# Side-chain swaps in a minibinder against a Parasphingopyxis SH3 domain-containing protein

The target was an SH3 domain-containing protein from Parasphingopyxis.

Target sequence: MMRISRLTPIAAAALPLFMATPAHADDGEEALEPFRECGTIAEGPARLACFDAALSGADAAQQARQERRRRRTVEDFGLSGIQIEERYERELRRSEERGGSAEDVADLAPPEPESVTSVITETFIDGTRRRVFLLENGQIWREGSNTTLRGRIRVGSTATVSRGGIGGYRLRIEGRTGFISVARIR

Starting minibinder: DDDDDDDDYYIDIEPLPDGDLELMLYVRDADDGDDDLLPRFMVVLEDPTYEEIRRVFREMREFARARRR

Structure prediction before any mutation:
Amino acid sequence: MMRISRLTPIAAAALPLFMATPAHADDGEEALEPFRECGTIAEGPARLACFDAALSGADAAQQARQERRRRRTVEDFGLSGIQIEERYERELRRSEERGGSAEDVADLAPPEPESVTSVITETFIDGTRRRVFLLENGQIWREGSNTTLRGRIRVGSTATVSRGGIGGYRLRIEGRTGFISVARIR
Amino acid sequence: DDDDDDDDYYIDIEPLPDGDLELMLYVRDADDGDDDLLPRFMVVLEDPTYEEIRRVFREMREFARARRR
Repeated sequence: MMRISRLTPIAAAALPLFMATPAHADDGEEALEPFRECGTIAEGPARLACFDAALSGADAAQQARQERRRRRTVEDFGLSGIQIEERYERELRRSEERGGSAEDVADLAPPEPESVTSVITETFIDGTRRRVFLLENGQIWREGSNTTLRGRIRVGSTATVSRGGIGGYRLRIEGRTGFISVARIR
Repeated sequence: DDDDDDDDYYIDIEPLPDGDLELMLYVRDADDGDDDLLPRFMVVLEDPTYEEIRRVFREMREFARARRR
């Protein structure tokens, strides 16, 4: 009476791994939503009016985005992402010294960078003396060449990783000054 | 013991195809006249989970610390 039962065929789940394209590629899908809403209208004249309004709104939104980009392009001409961040931090300090607030310099703030915050659960040094961090969210990051954060980083520290420069990322530790350039390993 | 962990070993980590990871532990020989860190332990993890990776790191670190003492 001991046969067996369970053949769990572990079919290799060929779950399609959706390799996420960059988030910017998905912006087009949200832009279509107002038009999809128009498609649910059965009455012909109302449907046409809906599409005309959606198109006009999309054109206006596109023009507004283009104008914001043009303004920032001129203002930021010749600056790197790091220089833009440093300009903002400097001008924020100056404003606070004069009794102002962050709103007085909000126009100089860099675009909101995509970022991830997680706790460091392991750390070690690799053979080139670069620090490696395991985050609780499952990500593994390796130190690069541009680092201003000094001193030991302890397991249990909260790290925020954000886009920093051209193609790079910066890791910051809550409550500490400076950053570590990092690259994703896995 | 936070202060004594990084000078006596290092771990090279290399991503491989299909989500696999290669880890290589290098450890200082206990002889005082040899400052070189030598390869001691290599493992390839096949598409590991985060907890498997973390466990292997901890085992490598504990192995390295035990050799020092």

All structures and effects on binding described here came from computation, and none was measured in an experiment.

## 1. P48A/R58Y

The first step, P48A/R58Y, sent computed binding sharply down. In the starting binder, loop residue Pro48 lay against the target's Arg186 and hydrogen-bonded to it through the backbone, while Arg58 in the helix formed a salt bridge with the target's Glu122. The variant could not be placed reliably. Losing proline's rigidity, arginine's charge or both may have been responsible.

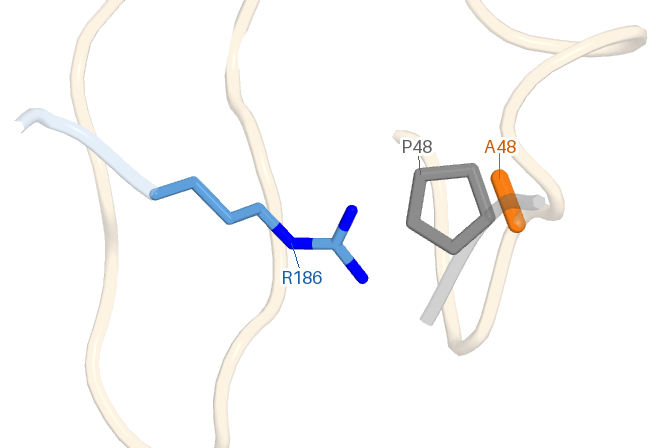
P48A beside target Arg186, overlaid on the earlier pose, with the old side chain gray, the new one orange and target residues blue. Each close-up shows one of several predicted models, with close polar atoms joined by dashes; some don't hold up in repeat predictions, and the text doesn't count them.

## 2. G19H/R58Q

With G19H/R58Q, computed binding stayed about level, and the starting design was retained. His19, in the binder's second strand, kept glycine's hydrogen bond to the target's Arg186, a backbone interaction that needs no particular side chain. Gln58 replaced the salt bridge to the target's Glu122 with a hydrogen bond, suggesting that a neutral polar group could serve there.

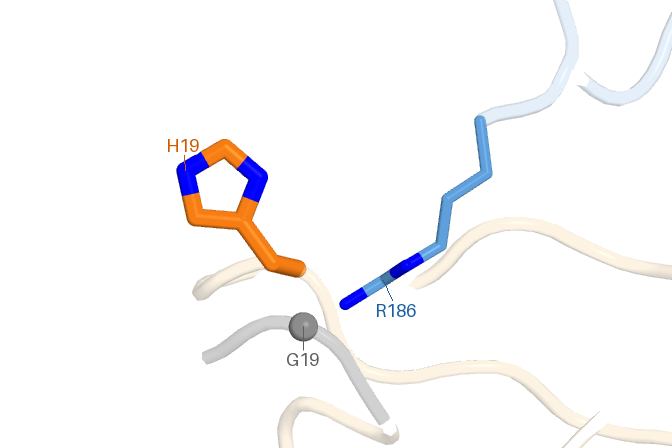
G19H next to the target's Arg186.

## 3. D12S

The single swap D12S brought computed binding far down. Asp12, in the binder's first strand, had hydrogen-bonded to the backbone of the target's Gly127 while sitting near the like-charged Asp126. Removing that repulsion might have seemed helpful, yet no dependable pose emerged. Perhaps the shorter serine could not maintain the hydrogen bond.

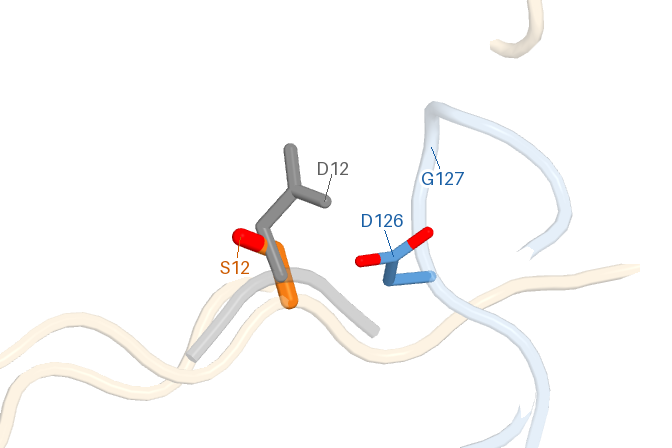
D12S overlaid on the earlier pose, with target Asp126 and Gly127.

## 4. Y10M/I13V

Computed binding was essentially unmoved by Y10M/I13V, and these first-strand swaps were not kept. Tyr10 had rested on the target's Asp126 and Gly127, and the flexible methionine also reached Ile125 and Arg129. Val13 preserved isoleucine's contact with the target's Phe124 and its backbone hydrogen bond to Arg142, but exchanged Ile140 for Ile185. Both positions appeared to accept another hydrophobic residue.

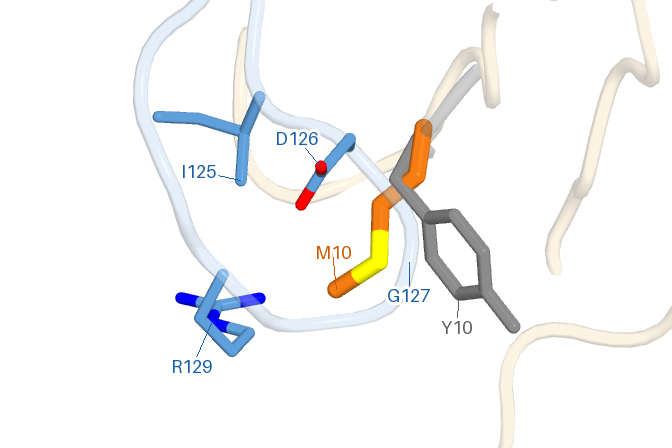
Y10M among target Ile125, Asp126, Gly127 and Arg129.

## 5. D5Y/R61K

D5Y/R61K drove computed binding up by a large margin and became the best design so far. Asp5, in the binder's N-terminal loop, had formed a salt bridge with the target's Arg152. In a shifted pose, Tyr5 instead lay across the target's Thr123, Phe124, Ile125 and Arg131 and hydrogen-bonded to Thr123.

In the helix, Lys61 reproduced arginine's salt bridge to the target's Glu122 and its hydrogen bond to the Thr123 backbone. The aromatic ring, able to cover nonpolar surface, was thus the likelier source of the gain, although neither swap was tested alone.

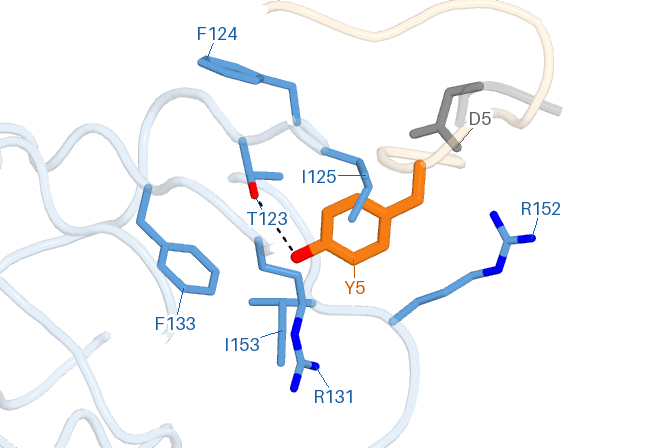
D5Y with the old binder overlaid on the new pose, near target residues including Thr123, Phe124, Ile125 and Arg131.

## 6. L21P

On this new background, L21P took computed binding steeply down. Leu21, in the binder's second strand, had leaned against the target's Arg186, and the proline variant had no trustworthy pose. Proline lacks an amide hydrogen and fits strands poorly, so it may have disturbed the fold as well as that contact.

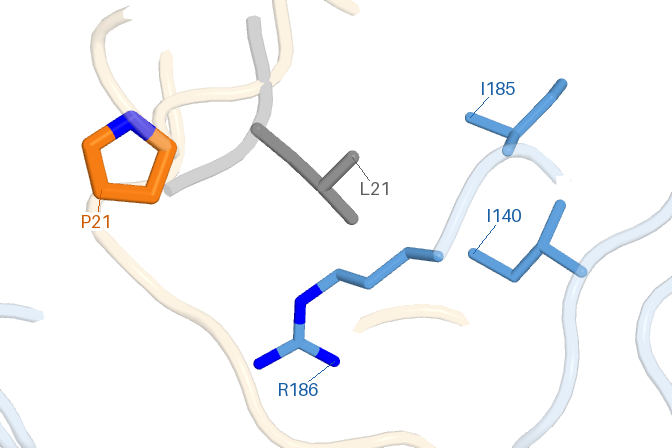
L21P overlaid on the earlier pose, with target Ile140, Ile185 and Arg186.

## 7. E52R/R68H

A large drop in computed binding followed E52R/R68H. Neither Glu52 nor Arg68, both in the binder's helix, had touched the target consistently, yet the variant could not be positioned with any certainty. The contacts did not explain this result.

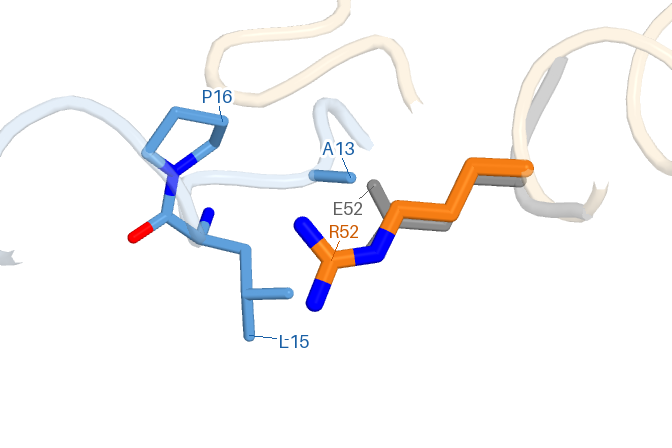
E52R overlaid on the earlier pose, with target Ala13, Leu15 and Pro16.

## 8. I53M/F63V

Computed binding went up strongly with I53M/F63V, and both helix swaps were carried forward. Ile53 had touched the target's Leu134 and Ile140, and Met53 extended this to Gly138. The binder's Phe57 also gained contact with the target's Ile140, although its Arg54 lost a salt bridge to Glu122.

A longer, unbranched side chain plausibly fitted this hydrophobic patch better. Position 63 made no lasting target contact before or after, but an indirect contribution from valine could not be excluded.

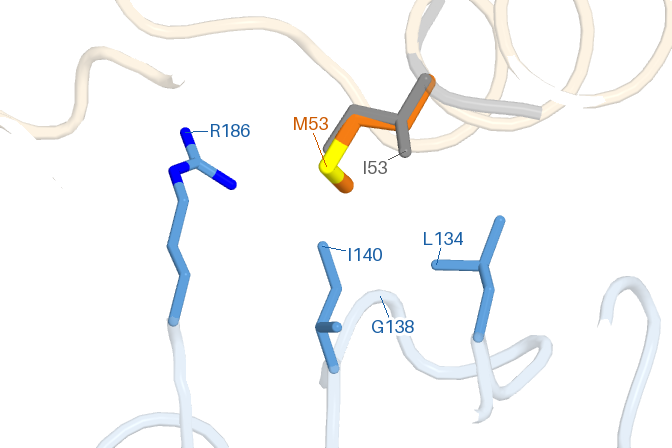
I53M with the old binder overlaid on the new pose, facing target Leu134, Gly138, Ile140 and Arg186.

## 9. D1G/E46D

D1G/E46D pushed computed binding far down from that of the best design so far. Neither loop position had engaged the target steadily, and afterwards Asp46 only grazed the target's Arg6. Elsewhere, the binder's Tyr5 lost its hydrogen bond to Thr123, and its Ile13 lost contact with the target's Val132 and Ile140. The damage seemed indirect, and its origin was unclear.

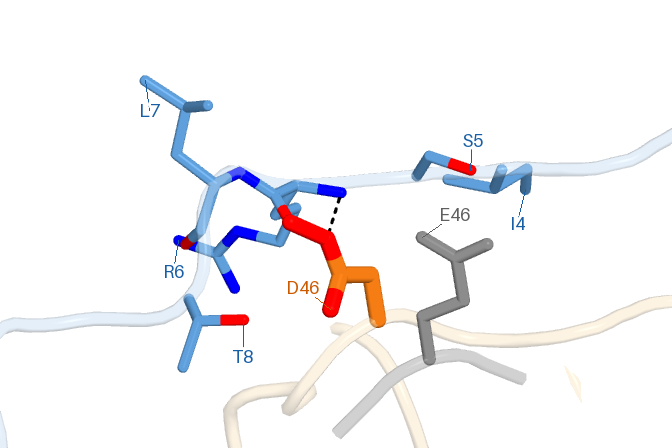
E46D near the target segment from Ile4 to Thr8.

## 10. I11T/D18E

After I11T/D18E, computed binding went down heavily. Thr11, in the binder's first strand, retained isoleucine's contact with the target's Phe124 and its backbone pairing with Ile125. In a loop, Glu18 gave up aspartate's marginal contact with the target's Arg90, and the hydrogen bond from the binder's Tyr5 to Thr123 also vanished. Polar threonine may have been a poorer partner for the phenylalanine ring, but these modest changes hardly accounted for the size of the fall.

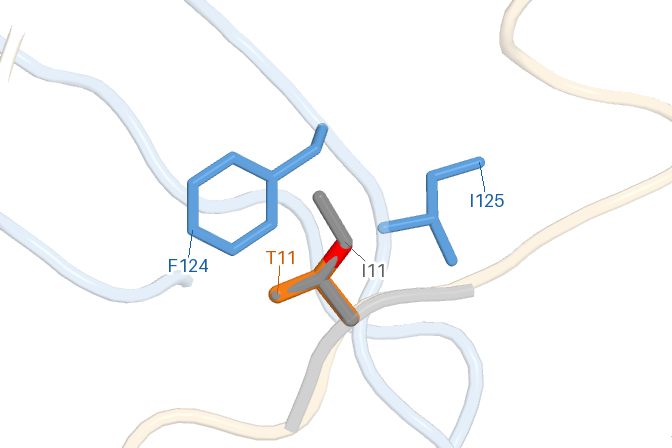
I11T beside target Phe124 and Ile125.

## 11. D7E/P48K

The loop swaps D7E/P48K lowered computed binding greatly. Glu7 maintained aspartate's salt bridge with the target's Arg129. Lys48, however, only brushed the target's Arg186, losing proline's close fit and backbone hydrogen bond, while the binder's Ile13 and Pro15 shed hydrophobic contacts. Position 48 was the likelier cause, since a flexible, positive side chain is an awkward neighbor for arginine. As in step 1, though, the proline was not replaced alone.

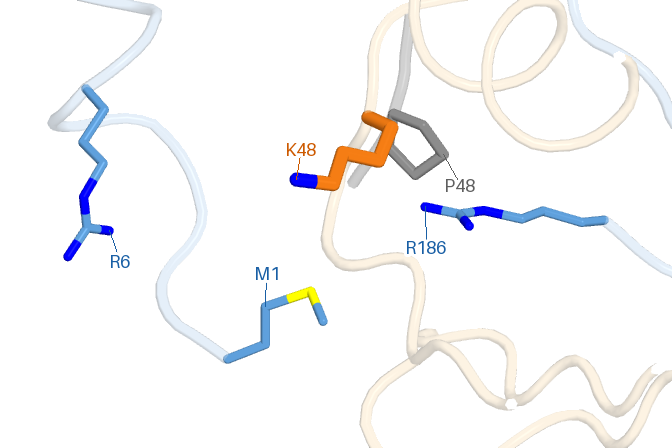
P48K with target Met1, Arg6 and Arg186.

## 12. D4G

Computed binding went up with D4G, which gave a new best design so far. Asp4 had rested against the target's Thr123, whereas Gly4 only skimmed Thr123, Phe124 and Ile125. The binder's Asp2 now lay against the target's Val155 and formed a backbone-to-backbone hydrogen bond with it, despite approaching the like-charged Glu122.

Glycine's flexibility probably let the N-terminal loop settle differently. The gain came even though the binder's Tyr5 lost its contacts with the target's Thr123 and Phe124.

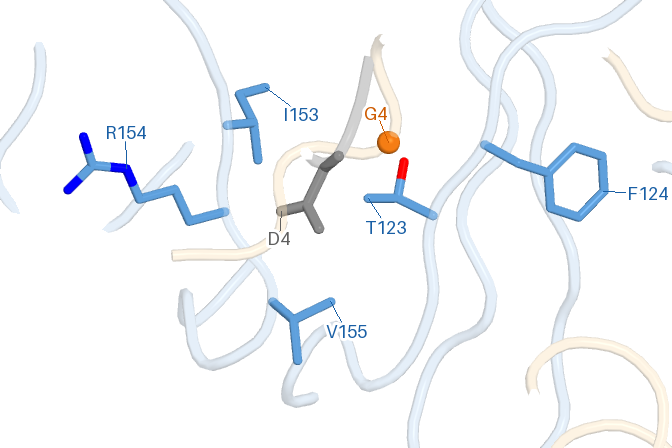
D4G among target Thr123, Phe124, Ile153, Arg154 and Val155.

## 13. D2E/Y10L

D2E/Y10L moved computed binding down. The pose shifted, and the longer Glu2 lost aspartate's hold on the target's Val155, keeping only a faint contact with Arg154. Leu10 touched the target's Ile125, Asp126 and Arg129, where tyrosine had covered Asp126 and Gly127. Because methionine had been tolerated at position 10, the loss at position 2 was the more plausible explanation, though an unproven one.

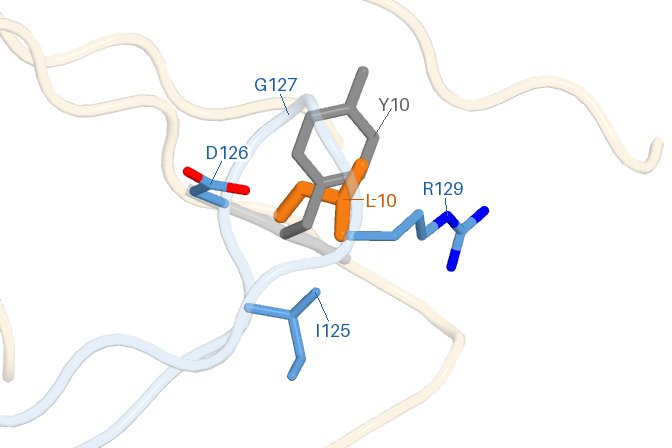
Y10L with the old binder overlaid on the new pose, beside target Ile125, Asp126, Gly127 and Arg129.

## 14. Y50H/R58D

Computed binding also went down with the helix swaps Y50H/R58D. The smaller His50 kept tyrosine's hydrogen bond to the target's Thr121 and its contacts with Leu134, Glu136 and Gly138, but no longer reached Leu135. Asp58 put a negative charge beside the target's Glu122, where arginine had formed a salt bridge. Since neutral glutamine had been accepted there, repulsion was a reasonable suspect, but the binder's Asp2 also let go of the target's Val155.

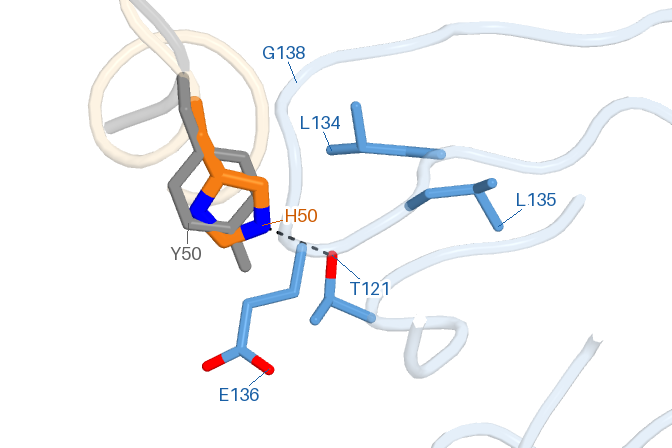
Y50H against target Thr121, Leu134, Leu135, Glu136 and Gly138.

## 15. D2Y

On its own, D2Y brought computed binding down. Tyr2 found no stable partner, so aspartate's backbone pairing with the target's Val155 was lost, as was the contact of the binder's Asp3 with Arg154. Relieving the repulsion near the target's Glu122 evidently did not compensate. Together with step 13, this suggested that the compact aspartate suited this loop better than larger residues.

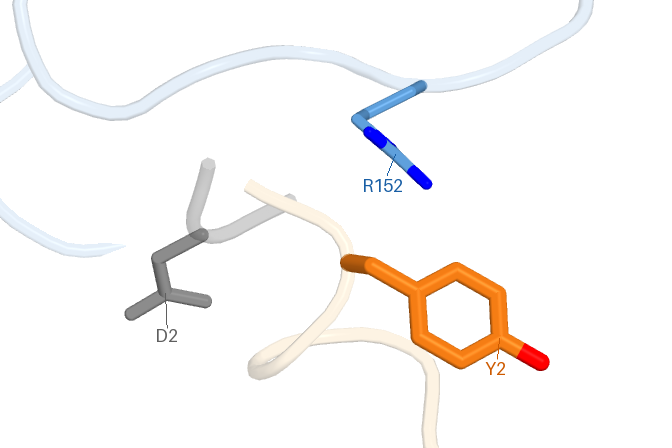
D2Y with the old binder overlaid on the new pose, near target Arg152.

## 16. K61P

With K61P, computed binding went down. Proline offered neither lysine's salt bridge to the target's Glu122 nor its hydrogen bond to the Thr123 backbone, and it may have bent the helix. The binder's Asp2 again left the target's Val155. As in steps 13 to 15, the binder's Tyr5 regained its hydrogen bond to Thr123, which was not enough to offset the losses.

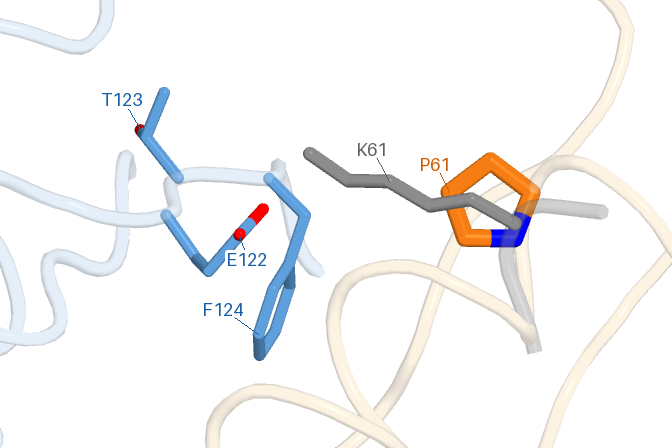
K61P opposite target Glu122, Thr123 and Phe124.

## 17. G19E/M53E

G19E/M53E sent computed binding far down. Glu19 preserved the backbone hydrogen bond to the target's Arg186, as histidine had. Glu53 formed a salt bridge with that arginine but abandoned methionine's contacts with the target's Leu134, Gly138 and Ile140. The binder's Asp2 and Ile13 lost contacts too. The new charge pair was probably poor compensation for uncovering the hydrophobic patch, although Glu19 may have contributed.

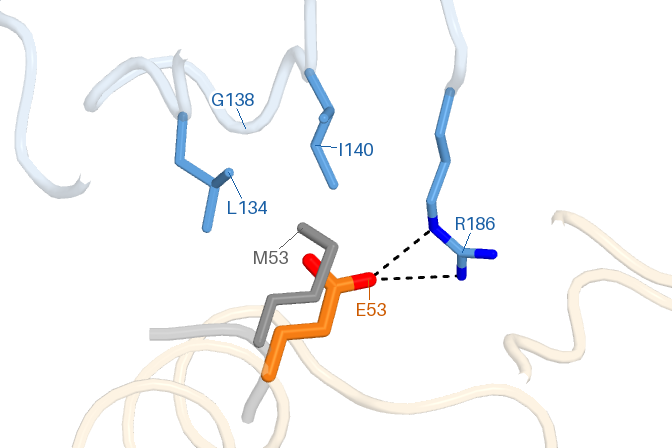
M53E with target Leu134, Gly138, Ile140 and Arg186.

## The resulting design and the target's preferences

The best design overall came from step 12 and carried D4G/D5Y/I53M/R61K/F63V. Its computed binding was far above that of the start, and its interface was predicted with confidence.

Final minibinder: DDDGYDDDYYIDIEPLPDGDLELMLYVRDADDGDDDLLPRFMVVLEDPTYEEMRRVFREMKEVARARRR

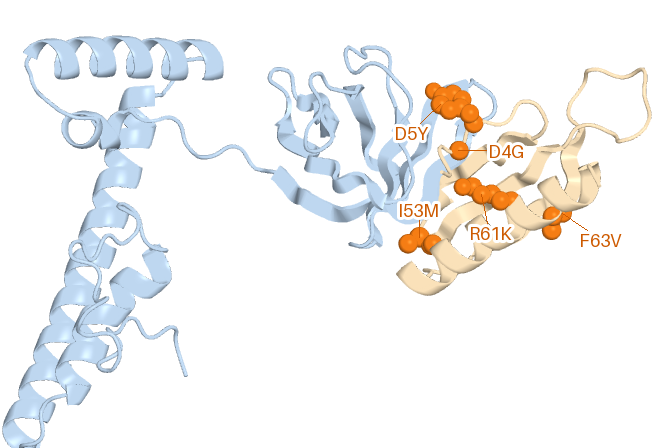
The whole final complex, with the target pale blue, the binder pale orange and side chains that differ from the start as orange spheres.

The predictions favored hydrophobic cover for the target's Phe124, Val132, Leu134, Ile140 and Ile185, supplied by the binder's Ile11, Ile13, Pro15, Met53 and Phe57. Tyr50 extended that cover and hydrogen-bonded to the target's Thr121. The first strand paired with the target's Ile125 through position 11, and was favored with Asp12 bonding to the Gly127 backbone.

At the edges, the predictions favored a positive residue at binder position 61 and a positive or neutral polar one at 58, both facing the target's Glu122. The target's Arg186 was held by the binder's Leu21, Asp47, Pro48 and the backbone of residue 19. The preferred N-terminal loop combined a small Asp2 against the target's Val155, a flexible Gly4 and an aromatic Tyr5 over Ile125 and Arg131.

The predictions disfavored proline at binder positions 21 and 61, serine at 12 and tyrosine at 2. Less certainly, since these swaps came in pairs, they argued against polar or charged residues at 11 and 53, an acid at 58 and any replacement of Pro48. Even positions without steady target contacts could not be assumed free to change.